# Reading a nanobody interface, one substitution at a time

The target is dihydrolipoamide dehydrogenase from Nonlabens, possibly a single domain of it. The binder is a nanobody, a single antibody domain that meets its target mainly through three loops, CDR1 to CDR3. Both chains are numbered sequentially from their first residue, not by an antibody scheme.

Target sequence: MKYITILFALAITLTSCNSNDDFIDTDTDTIAQSFETRPVNFTAPDYEVVIQTPNNIDQFENDMTLVYRLFEVDENAGDVWELLPQVIYTDFGEFQYNYDATTTDTRIFINAPASTDLNQLSTEQISNQIFRIVRIPVGLFSSELDLNNYDAVMNAVGLDTQDIMVIE

Starting nanobody sequence: QVQLVESGGGLVQPGGSLRLSCAASGSVSDFYLVGWYRQAPGEQRESVASMTSDGSKNYADSVKGRFTISRDNAKNTVALQMNSLKPEDTAVYYCHALKHEGGRFVHYWGQGTQVTVSS

Backbone model:
């Protein structure tokens, strides 16, 4: 499976900059959406979870999907969200949290070079992980936006924490 | 505002058993996670066991097969059954909950209960 290829194809579509406003003609097509998972667990052998898009949300092939992992809950600075793909370096090799998306789902998974023995992943690395998924209509995307800055992305697309739908 | 209160700690011989209980002032079904951490002197606090709202359970490798987490939603309690205890299980055990409040996460911790495994 070439999950990174799907992400790059979506990015190429966005960089070709669709100036045709006819593709954005519904209320959901002009509004960003965000979802939050309950704690998820990655299990051998696939180390993946599939998150279904809620039925009340229309999705288009040109929408950009971003996935953030909850890295830290800090009492002073608040929640720290880190953009996927995220590479983790360990003493047994490297692995990454990665994702791909379709119009109906987002698949979040752990991937690694063949030399990394995934049986050595710790409980903290595979259990109780929380993700936020942000879907951005092409009309709201800006190439100047720092996608690594979660707060900047949410502010730019007009979402706050009350707009986040908890899945399940 | 959530308060967590542990009970059931104590002194036990190796191979013995203890049951820890944690009473919550709010509904335990509303937490994203509930669980138990422990901290031995000079060590960092580590996760021992956890349970998600849908009932999925996770355990530290050092306790798998010996410890069992459970919860009682009617009594708003979370329990840790600890069997086949070893001296290395000696620690202060903390009840923990993760809740989503006002659009962000909050950790809740109990005061801790001492477990000492010694002959």
């Amino acid at each position: 499976m070439k999950y990174i290829t799907i992400l790059f194809a979506l990015a190429i579509t966005l960089t070709s900059c669709n100036s045709n406003d006819d593709f954005i003609d519904t209320d959901t097509d002009t509004i960003a959406q965000s979802f939050e998972t309950r704690p998820v667990n990655f299990t051998a052998p696939d180390y993946e979870v599939v998150i279904q898009t809620p039925n009340n949300i229309d999705q288009f092939e040109n929408d950009m999907t971003l996935v953030y992992r909850l890295f830290e809950v800090d009492e002073n600075a608040g929640d720290v969200w880190e953009l996927l793909p995220q590479v983790i370096y360990t003493d047994f090799g490297e692995f990454q949290y990665n994702y791909d998306a379709t119009t109906t789902d987002t698949r979040i998974f752990i991937n690694a070079p063949a030399s990394t023995d995934l049986n050595q992943l710790s409980t903290e690395q595979i259990s109780n992980q929380i993700f936020r998924i942000v879907r951005i209509p092409v009309g709201l995307f800006s190439s100047e936006l720092d996608l690594n800055n979660y707060d900047a992305v949410m502010n730019a697309v007009g979402l706050d924490t009350q707009d986040i739908m908890v899945i399940e | 505002q959530v308060q967590l209160v542990e009970s059931g700690g104590g002194l036990v011989q190796p191979g013995g058993s203890l049951r820890l209980s944690c009473a919550a002032s709010g509904s335990v079904s509303d937490f994203y996670l509930v669980g138990w951490y422990r901290q031995a002197p000079g060590e960092q606090r580590e996760s021992v066991a956890s349970m998600t709202s849908d009932g999925s359970k996770n355990y530290a490798d050092s306790v798998k097969g010996r410890f069992t987490i459970s919860r009682d939603n009617a009594k708003n309690t979370v329990a840790l059954q600890m069997n086949s205890l070893k001296p290395e299980d000696t620690a202060v055990y903390y009840c923990h909950a993760l809740k989503h409040e006002g659009g962000r996460f909050v950790h809740y911790w109990g005061q801790g209960t001492q477990v000492t495994v010694s002959s």

All structures and outcomes below were computed; none was measured in a laboratory.

The target site was built mostly from strands and the loops beside them. Its greasy part comprised Leu70, Val73, Trp81 and Ile130. Around this lay charged residues (Glu36, Arg38, Asp79, Arg132) and polar ones such as Asn41, Ser127 and Asn128. In the starting model, the nanobody's Phe105 (CDR3) packed into the greasy part, while its Tyr32 (CDR1) lay across Glu36, Arg38, Pro39 and Ile130. Its Ser50 and Asn58 (CDR2) formed hydrogen bonds at the polar edge, and its His100 (CDR3) formed one to Glu36.

Each mutant was compared with the template, the best design up to that point. The starting nanobody was the first template.

## 1. p.Lys99Leu

This substitution fell in CDR3, where the nanobody's Lys99 made no steady contact with the target. It exchanged a long, charged side chain for a greasy one. The mutant was predicted to bind more strongly than the template. Leu99 made no steady contact either, so the position itself does not explain the gain. Elsewhere, the nanobody's Asp30 formed a salt bridge with the target's Arg38, which may have helped. Leu99 was carried forward.

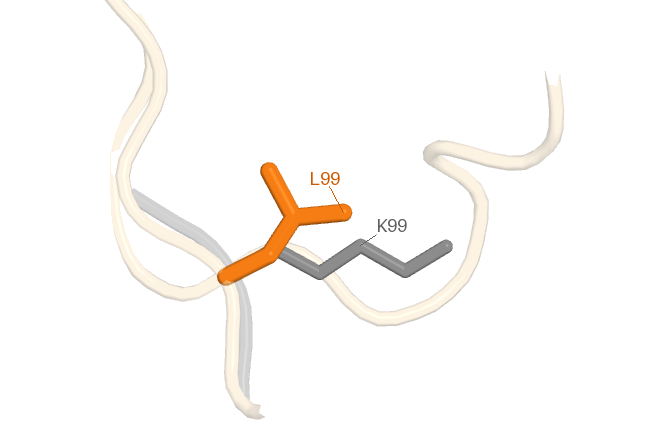
Close-up of p.Lys99Leu, with the old side chain in gray and the new one in orange; target residues would be blue, but none is close enough to be drawn. In every panel, a dashed line is a polar contact in that particular model; only those that persist from model to model count as bonds in the text.

## 2. p.Leu33Lys

Leu33, in CDR1, packed against the target's Pro39 and Asn128. The substitution put a positively charged chain in its place. Predicted binding was far weaker, and the template stayed as it was. The model did not settle on a binding position, so no new contacts can be read. A likely reason is that a charged lysine is a poor replacement for a greasy side chain packed against proline.

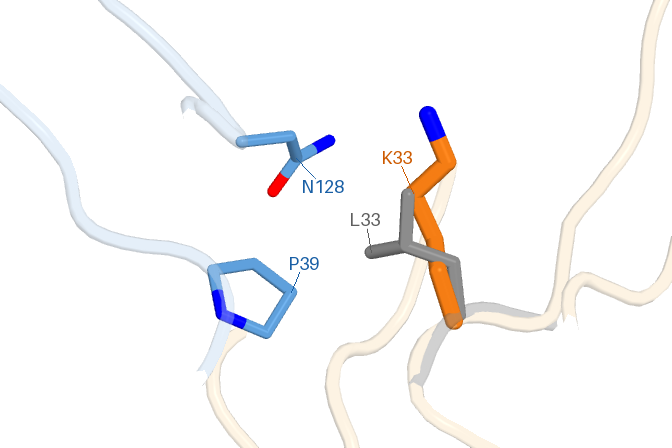
Close-up of p.Leu33Lys, laid onto the earlier design's pose, with target residues Pro39 and Asn128.

## 3. p.His100Phe

In the template, the CDR3 residue His100 formed a hydrogen bond to the target's Arg132. Phenylalanine kept an aromatic ring but removed the polar atoms. By the model, this mutant was much less likely to bind, and the template was retained. Its placement on the target was too uncertain to interpret. Phenylalanine's side chain cannot form hydrogen bonds, which probably counted against it between charged Glu36 and Arg132.

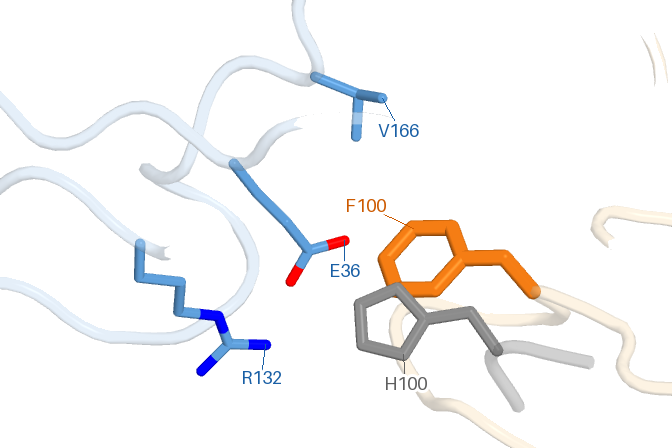
Close-up of p.His100Phe, laid onto the earlier design's pose, with target residues Glu36, Arg132 and Val166.

## 4. p.Arg104Met

The side chain of Arg104, in CDR3, formed a hydrogen bond to the backbone of the target's Asp74. Methionine is also long and flexible, but carries no charge. The substitution was predicted to weaken binding greatly, so Arg104 stayed. Met104 made no steady contact with the target. The loss plausibly reflects the missing hydrogen bond, which methionine could not replace.

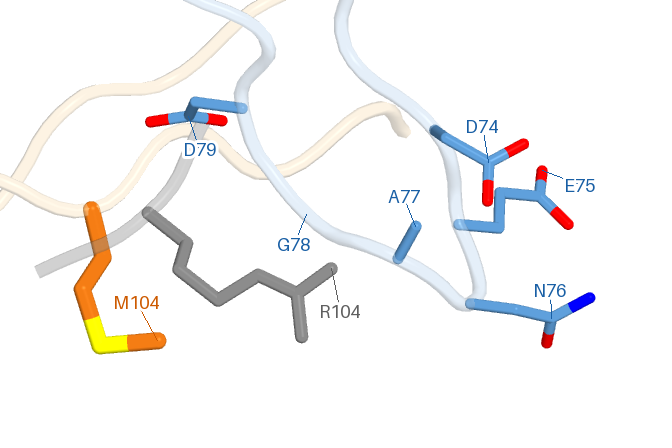
Close-up of p.Arg104Met, with target residues Asp74 to Asp79.

## 5. p.Tyr32Leu

Tyr32, in CDR1, formed a hydrogen bond to the target's Glu36 and packed on Glu36, Arg38, Pro39 and Ile130. Leucine offered a smaller side chain with neither ring nor hydroxyl. Predicted affinity was far lower, and the template did not change. Leu32 only grazed Pro39. The salt bridge between the nanobody's Asp30 and the target's Arg38 also disappeared, although the nanobody's Ser53 gained a hydrogen bond to Arg38. Leucine was probably too small, and not polar enough, to cover the same surface.

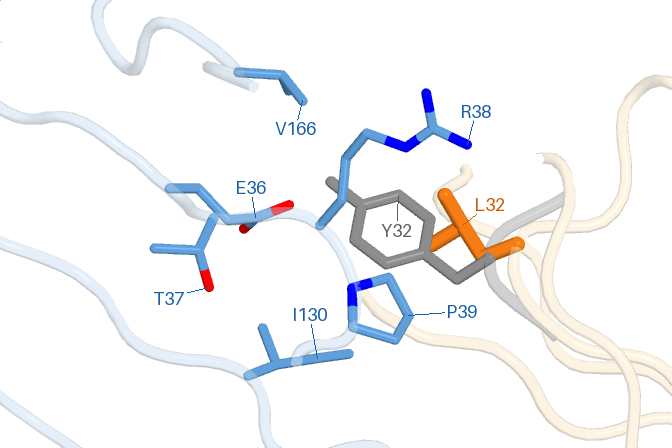
Close-up of p.Tyr32Leu, with target residues Glu36, Thr37, Arg38, Pro39, Ile130 and Val166.

## 6. p.Tyr59Arg

Tyr59 sat at the rim of the interface in CDR2, with only slight contact to the target's Thr123. The substitution brought in a long, positively charged side chain. The model predicted weaker binding, and Tyr59 was kept. Arg59 touched Thr123 just as lightly as tyrosine had, so the contacts do not explain the drop.

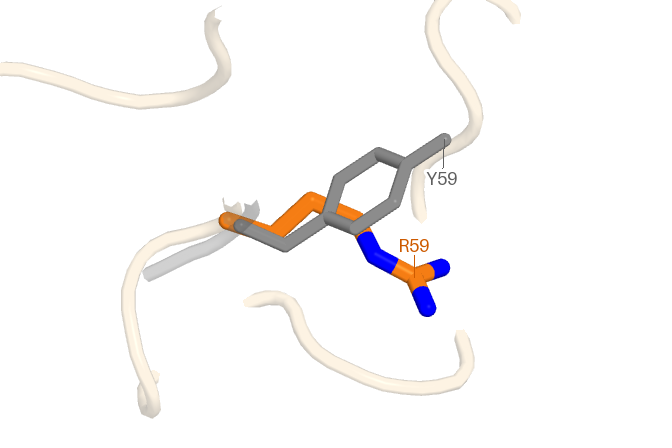
Close-up of p.Tyr59Arg; no target residue is close enough to be drawn.

## 7. p.His107Tyr

His107, near the end of CDR3, packed on the target's Val73. Tyrosine is a larger aromatic residue. Binding was predicted to be weaker than the template's, which therefore remained in place. Tyr107 still packed on Val73, so the listed contact was not what was lost. The extra bulk may have fitted less well, but the contacts do not show this.

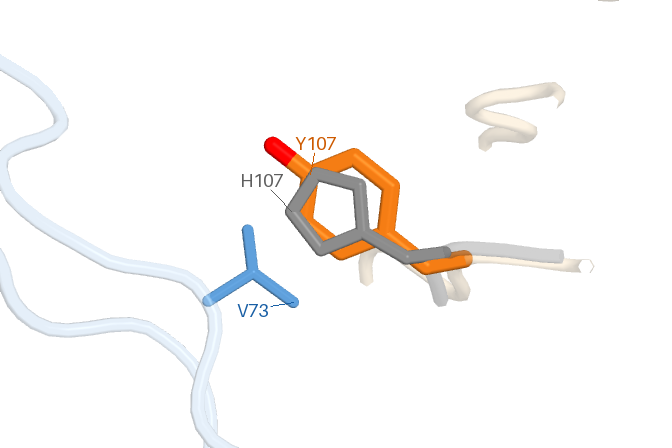
Close-up of p.His107Tyr, with target residue Val73.

## 8. p.His107Met

Here the same histidine, packed on the target's Val73, was exchanged for a flexible, greasy side chain without a ring. The mutant was far less likely to bind, by the model, and His107 stayed. No dependable arrangement of the two chains emerged, leaving nothing to compare contact by contact. The loss of a polar, aromatic ring is one possible reason.

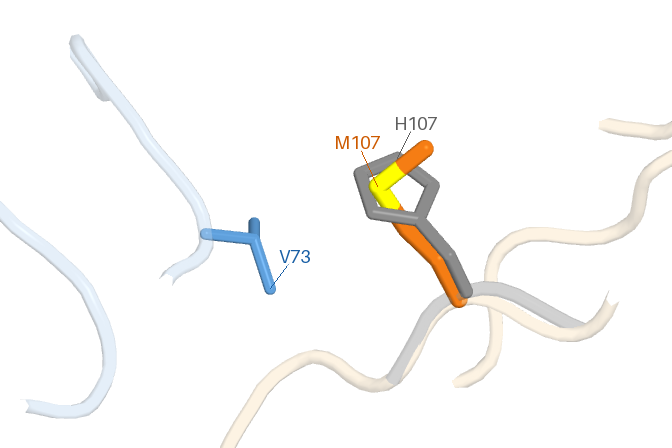
Close-up of p.His107Met, laid onto the earlier design's pose, with target residue Val73.

## 9. p.Ser53Tyr

Ser53, in CDR2, had no steady contact with the target in the template. Tyrosine gave this position a large aromatic side chain. The substitution was predicted to weaken binding, so the serine was retained. Tyr53 did gain a contact, packing on the target's Arg38. An added contact evidently did not guarantee a better prediction; the larger side chain may have carried a cost that the contacts do not reveal.

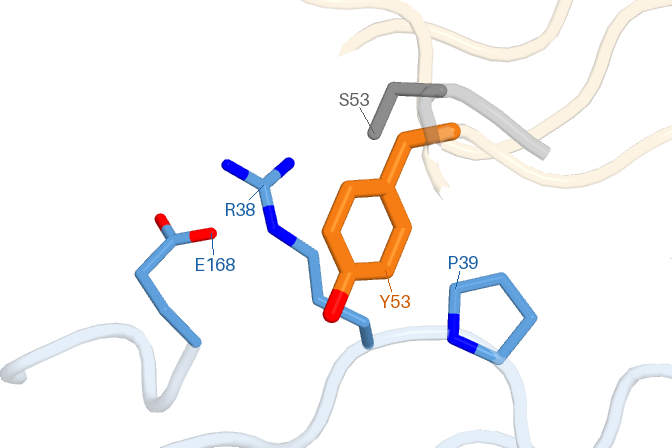
Close-up of p.Ser53Tyr, with target residues Arg38, Pro39 and Glu168.

## 10. p.Tyr59His

This mutant returned to Tyr59 and its light touch on the target's Thr123, trying a smaller, polar ring. Predicted binding was about the same, and the template was left unchanged. The backbone of His59 formed a hydrogen bond to Thr123, and the nanobody's Lys64 formed another. These additions brought no clear predicted benefit, perhaps because they lay at the rim.

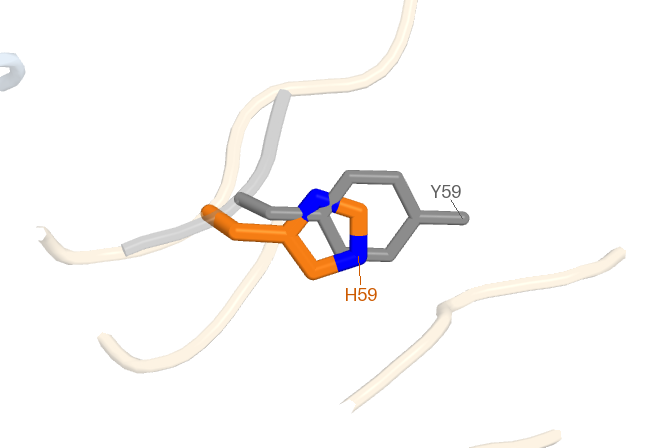
Close-up of p.Tyr59His; no target residue is close enough to be drawn.

## 11. p.His107Leu

Leucine was placed where His107 packed on the target's Val73, pairing one greasy side chain with another. Predicted affinity was much lower, and histidine remained. The model gave no reliable position for the mutant. As with methionine, leucine lacked histidine's polar, aromatic ring, which may matter more here than greasiness alone.

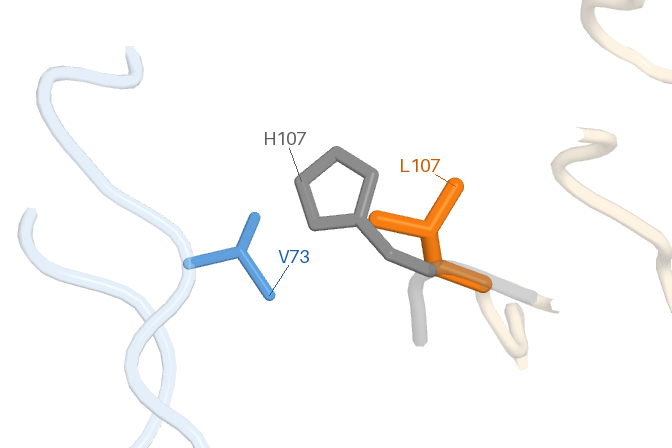
Close-up of p.His107Leu, laid onto the earlier design's pose, with target residue Val73.

## 12. p.Tyr32His

The template's Tyr32 combined a hydrogen bond to the target's Glu36 with packing on Glu36, Arg38, Pro39 and Ile130. Histidine preserved aromaticity and polarity in a smaller side chain. The mutant was predicted to bind far more weakly, so Tyr32 was kept. The modelled complex was too unsure to show what His32 touched. Since histidine is both polar and aromatic, its smaller size is a reasonable suspect.

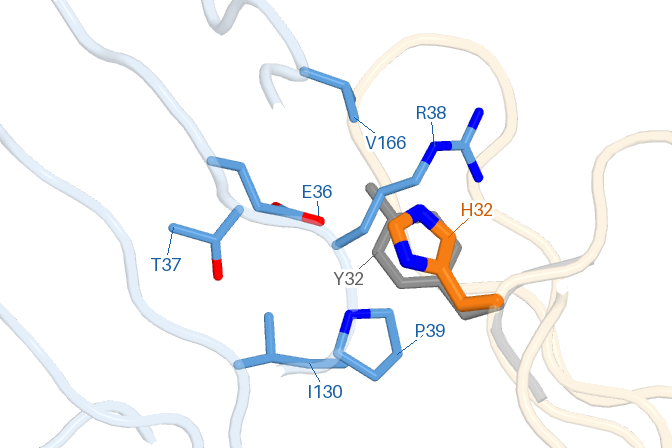
Close-up of p.Tyr32His, with target residues Glu36, Thr37, Arg38, Pro39, Ile130 and Val166.

## 13. p.Gly103Thr

Gly103, in CDR3, came only lightly into contact with the target's Asp79, Arg132 and Thr161. Threonine added a small, branched side chain. The model saw essentially no change in binding, and glycine stayed in the template. Thr103 packed on Thr161, but this modest new contact had no clear predicted effect.

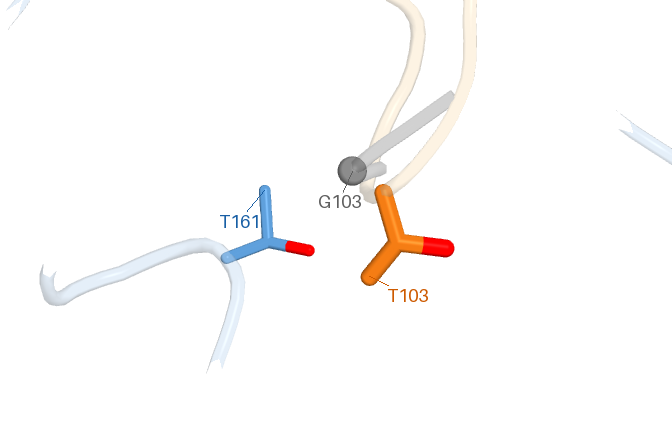
Close-up of p.Gly103Thr, with target residue Thr161.

## 14. p.His100Arg

His100 still formed its hydrogen bond to the target's Arg132. Arginine brought a longer side chain with a full positive charge. Predicted affinity was higher than the template's, and Arg100 joined Leu99 in the new template. Arg100 formed a salt bridge with the target's Glu36 and packed on Glu36 and Val166, while the backbone of the nanobody's Gly103 formed a hydrogen bond to Arg132. The attraction to Glu36 probably outweighed the cost of placing Arg100 near Arg132, which has the same charge.

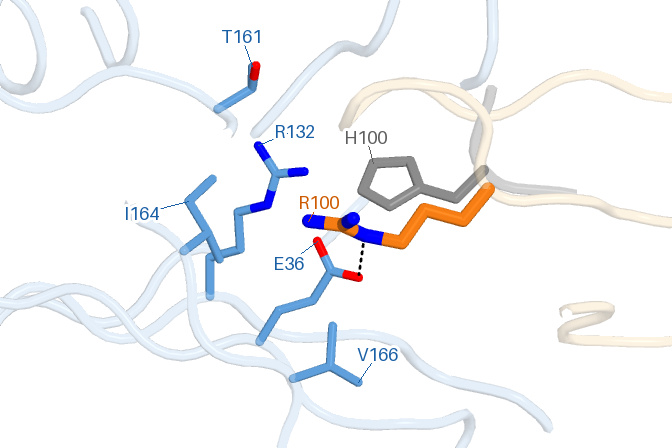
Close-up of p.His100Arg, with target residues Glu36, Arg132, Thr161, Ile164 and Val166.

## 15. p.Ser50Leu

Ser50, in CDR2, formed a hydrogen bond to the target's Asn128. The substitution replaced it with a larger, greasy side chain. Binding was predicted to weaken, and the template was retained. Leu50 barely reached Asn128, and the nanobody's Asn58 lost its hydrogen bond to Asn41. The backbone of Tyr59 gained one to Thr123. Leucine's inability to form a side-chain hydrogen bond with polar Asn128 is a likely reason for the drop.

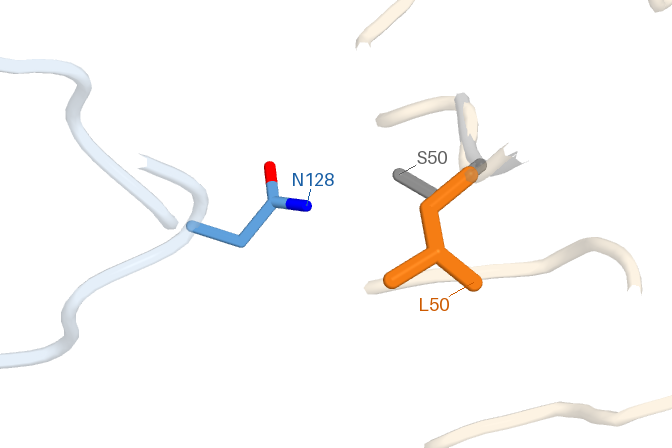
Close-up of p.Ser50Leu, with target residue Asn128.

## 16. p.Ser53Phe

In the current template, Ser53 lightly touched the target's Arg38. Phenylalanine supplied a large ring without tyrosine's hydroxyl. The mutant was less likely to bind, by the model, and Ser53 remained. Phe53 made no steady contact, and the nanobody's Tyr32 no longer packed on Glu36. As with tyrosine, a bulky ring may simply have suited this position poorly.

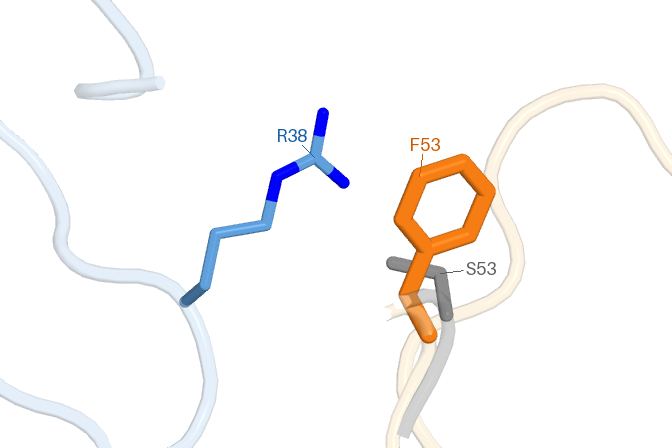
Close-up of p.Ser53Phe, with target residue Arg38.

## 17. p.Arg100Tyr

Arg100 now held its salt bridge with the target's Glu36 and packed on Glu36 and Val166, close to Arg132. Tyrosine could still offer a hydroxyl, but no positive charge. Predicted binding was far weaker, so the arginine was kept. The model could not place this mutant reliably. Losing the charge that paired with Glu36 is the simplest explanation.

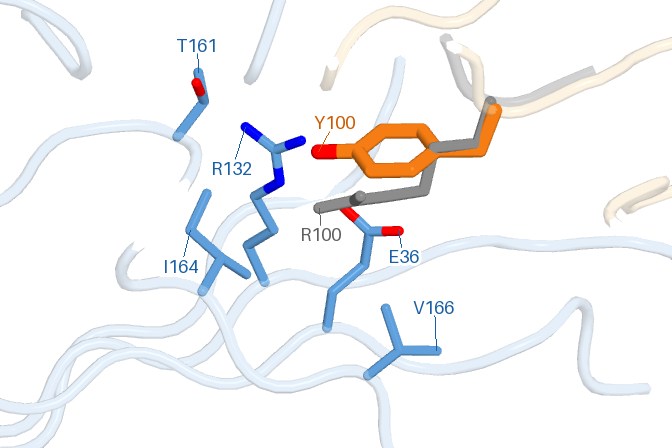
Close-up of p.Arg100Tyr, laid onto the earlier design's pose, with target residues Glu36, Arg132, Thr161, Ile164 and Val166.

## 18. p.Asp30Tyr

Asp30, in CDR1, made only slight contact with the target's Arg38 in this template. The substitution replaced its negative charge with a bulky, neutral ring. It was predicted to weaken binding greatly, and Asp30 was retained. Tyr30 made no steady contact. Removing a negative charge near positively charged Arg38 may have contributed, though so slight a contact hardly accounts for so large a drop.

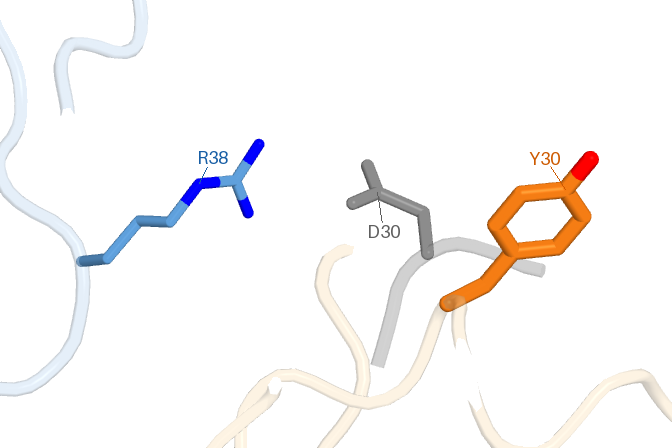
Close-up of p.Asp30Tyr, with target residue Arg38.

## The final design

The best design carried two substitutions, p.Lys99Leu and p.His100Arg, and was predicted to bind far more strongly than the starting nanobody.

Final nanobody sequence: QVQLVESGGGLVQPGGSLRLSCAASGSVSDFYLVGWYRQAPGEQRESVASMTSDGSKNYADSVKGRFTISRDNAKNTVALQMNSLKPEDTAVYYCHALLREGGRFVHYWGQGTQVTVSS

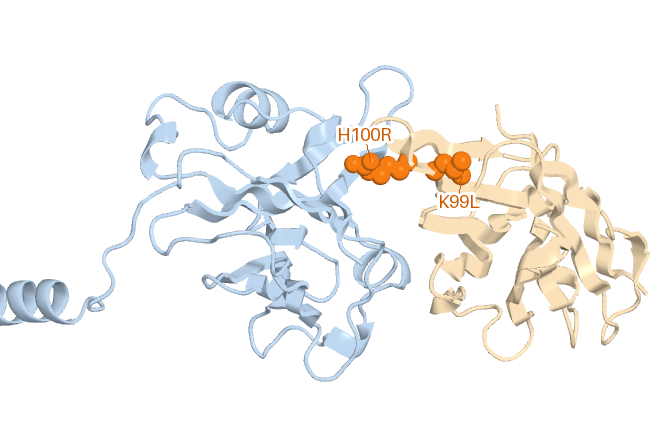
The whole final complex, with the target in pale blue, the nanobody in pale orange, and the side chains that differ from the start as orange spheres.

## What this target wants from a binder

The predictions favor a positive charge at nanobody position 100, facing the target's Glu36: arginine surpassed histidine, while both neutral aromatic replacements fell far behind. At position 32 they favor tyrosine, whose size, ring and hydroxyl together cover Glu36, Arg38, Pro39 and Ile130. Neither leucine nor histidine sufficed.

Position 33 appears to need a greasy side chain against Pro39 and Asn128, and lysine should be avoided. Serine at position 50 suits polar Asn128 better than leucine. Arg104 is worth keeping for its reach to the backbone of Asp74, as is Asp30 near Arg38, though the reason there is less certain. His107 outperformed tyrosine, methionine and leucine beside Val73, with the two ringless residues faring worst.

Phe105, in the greasy pocket, and Asn58, at the polar edge, anchor the final model, but neither was varied, so their importance is inferred from contacts alone. Large aromatic residues at position 53 are best avoided. Positions 59 and 103 tolerated histidine and threonine respectively without clear gain, but arginine at 59 was unfavorable. Leucine at position 99 helped for reasons the contacts leave open.

More broadly, the predictions favor matching charge and polarity at the main contacts over simply adding bulk or new contacts at the rim.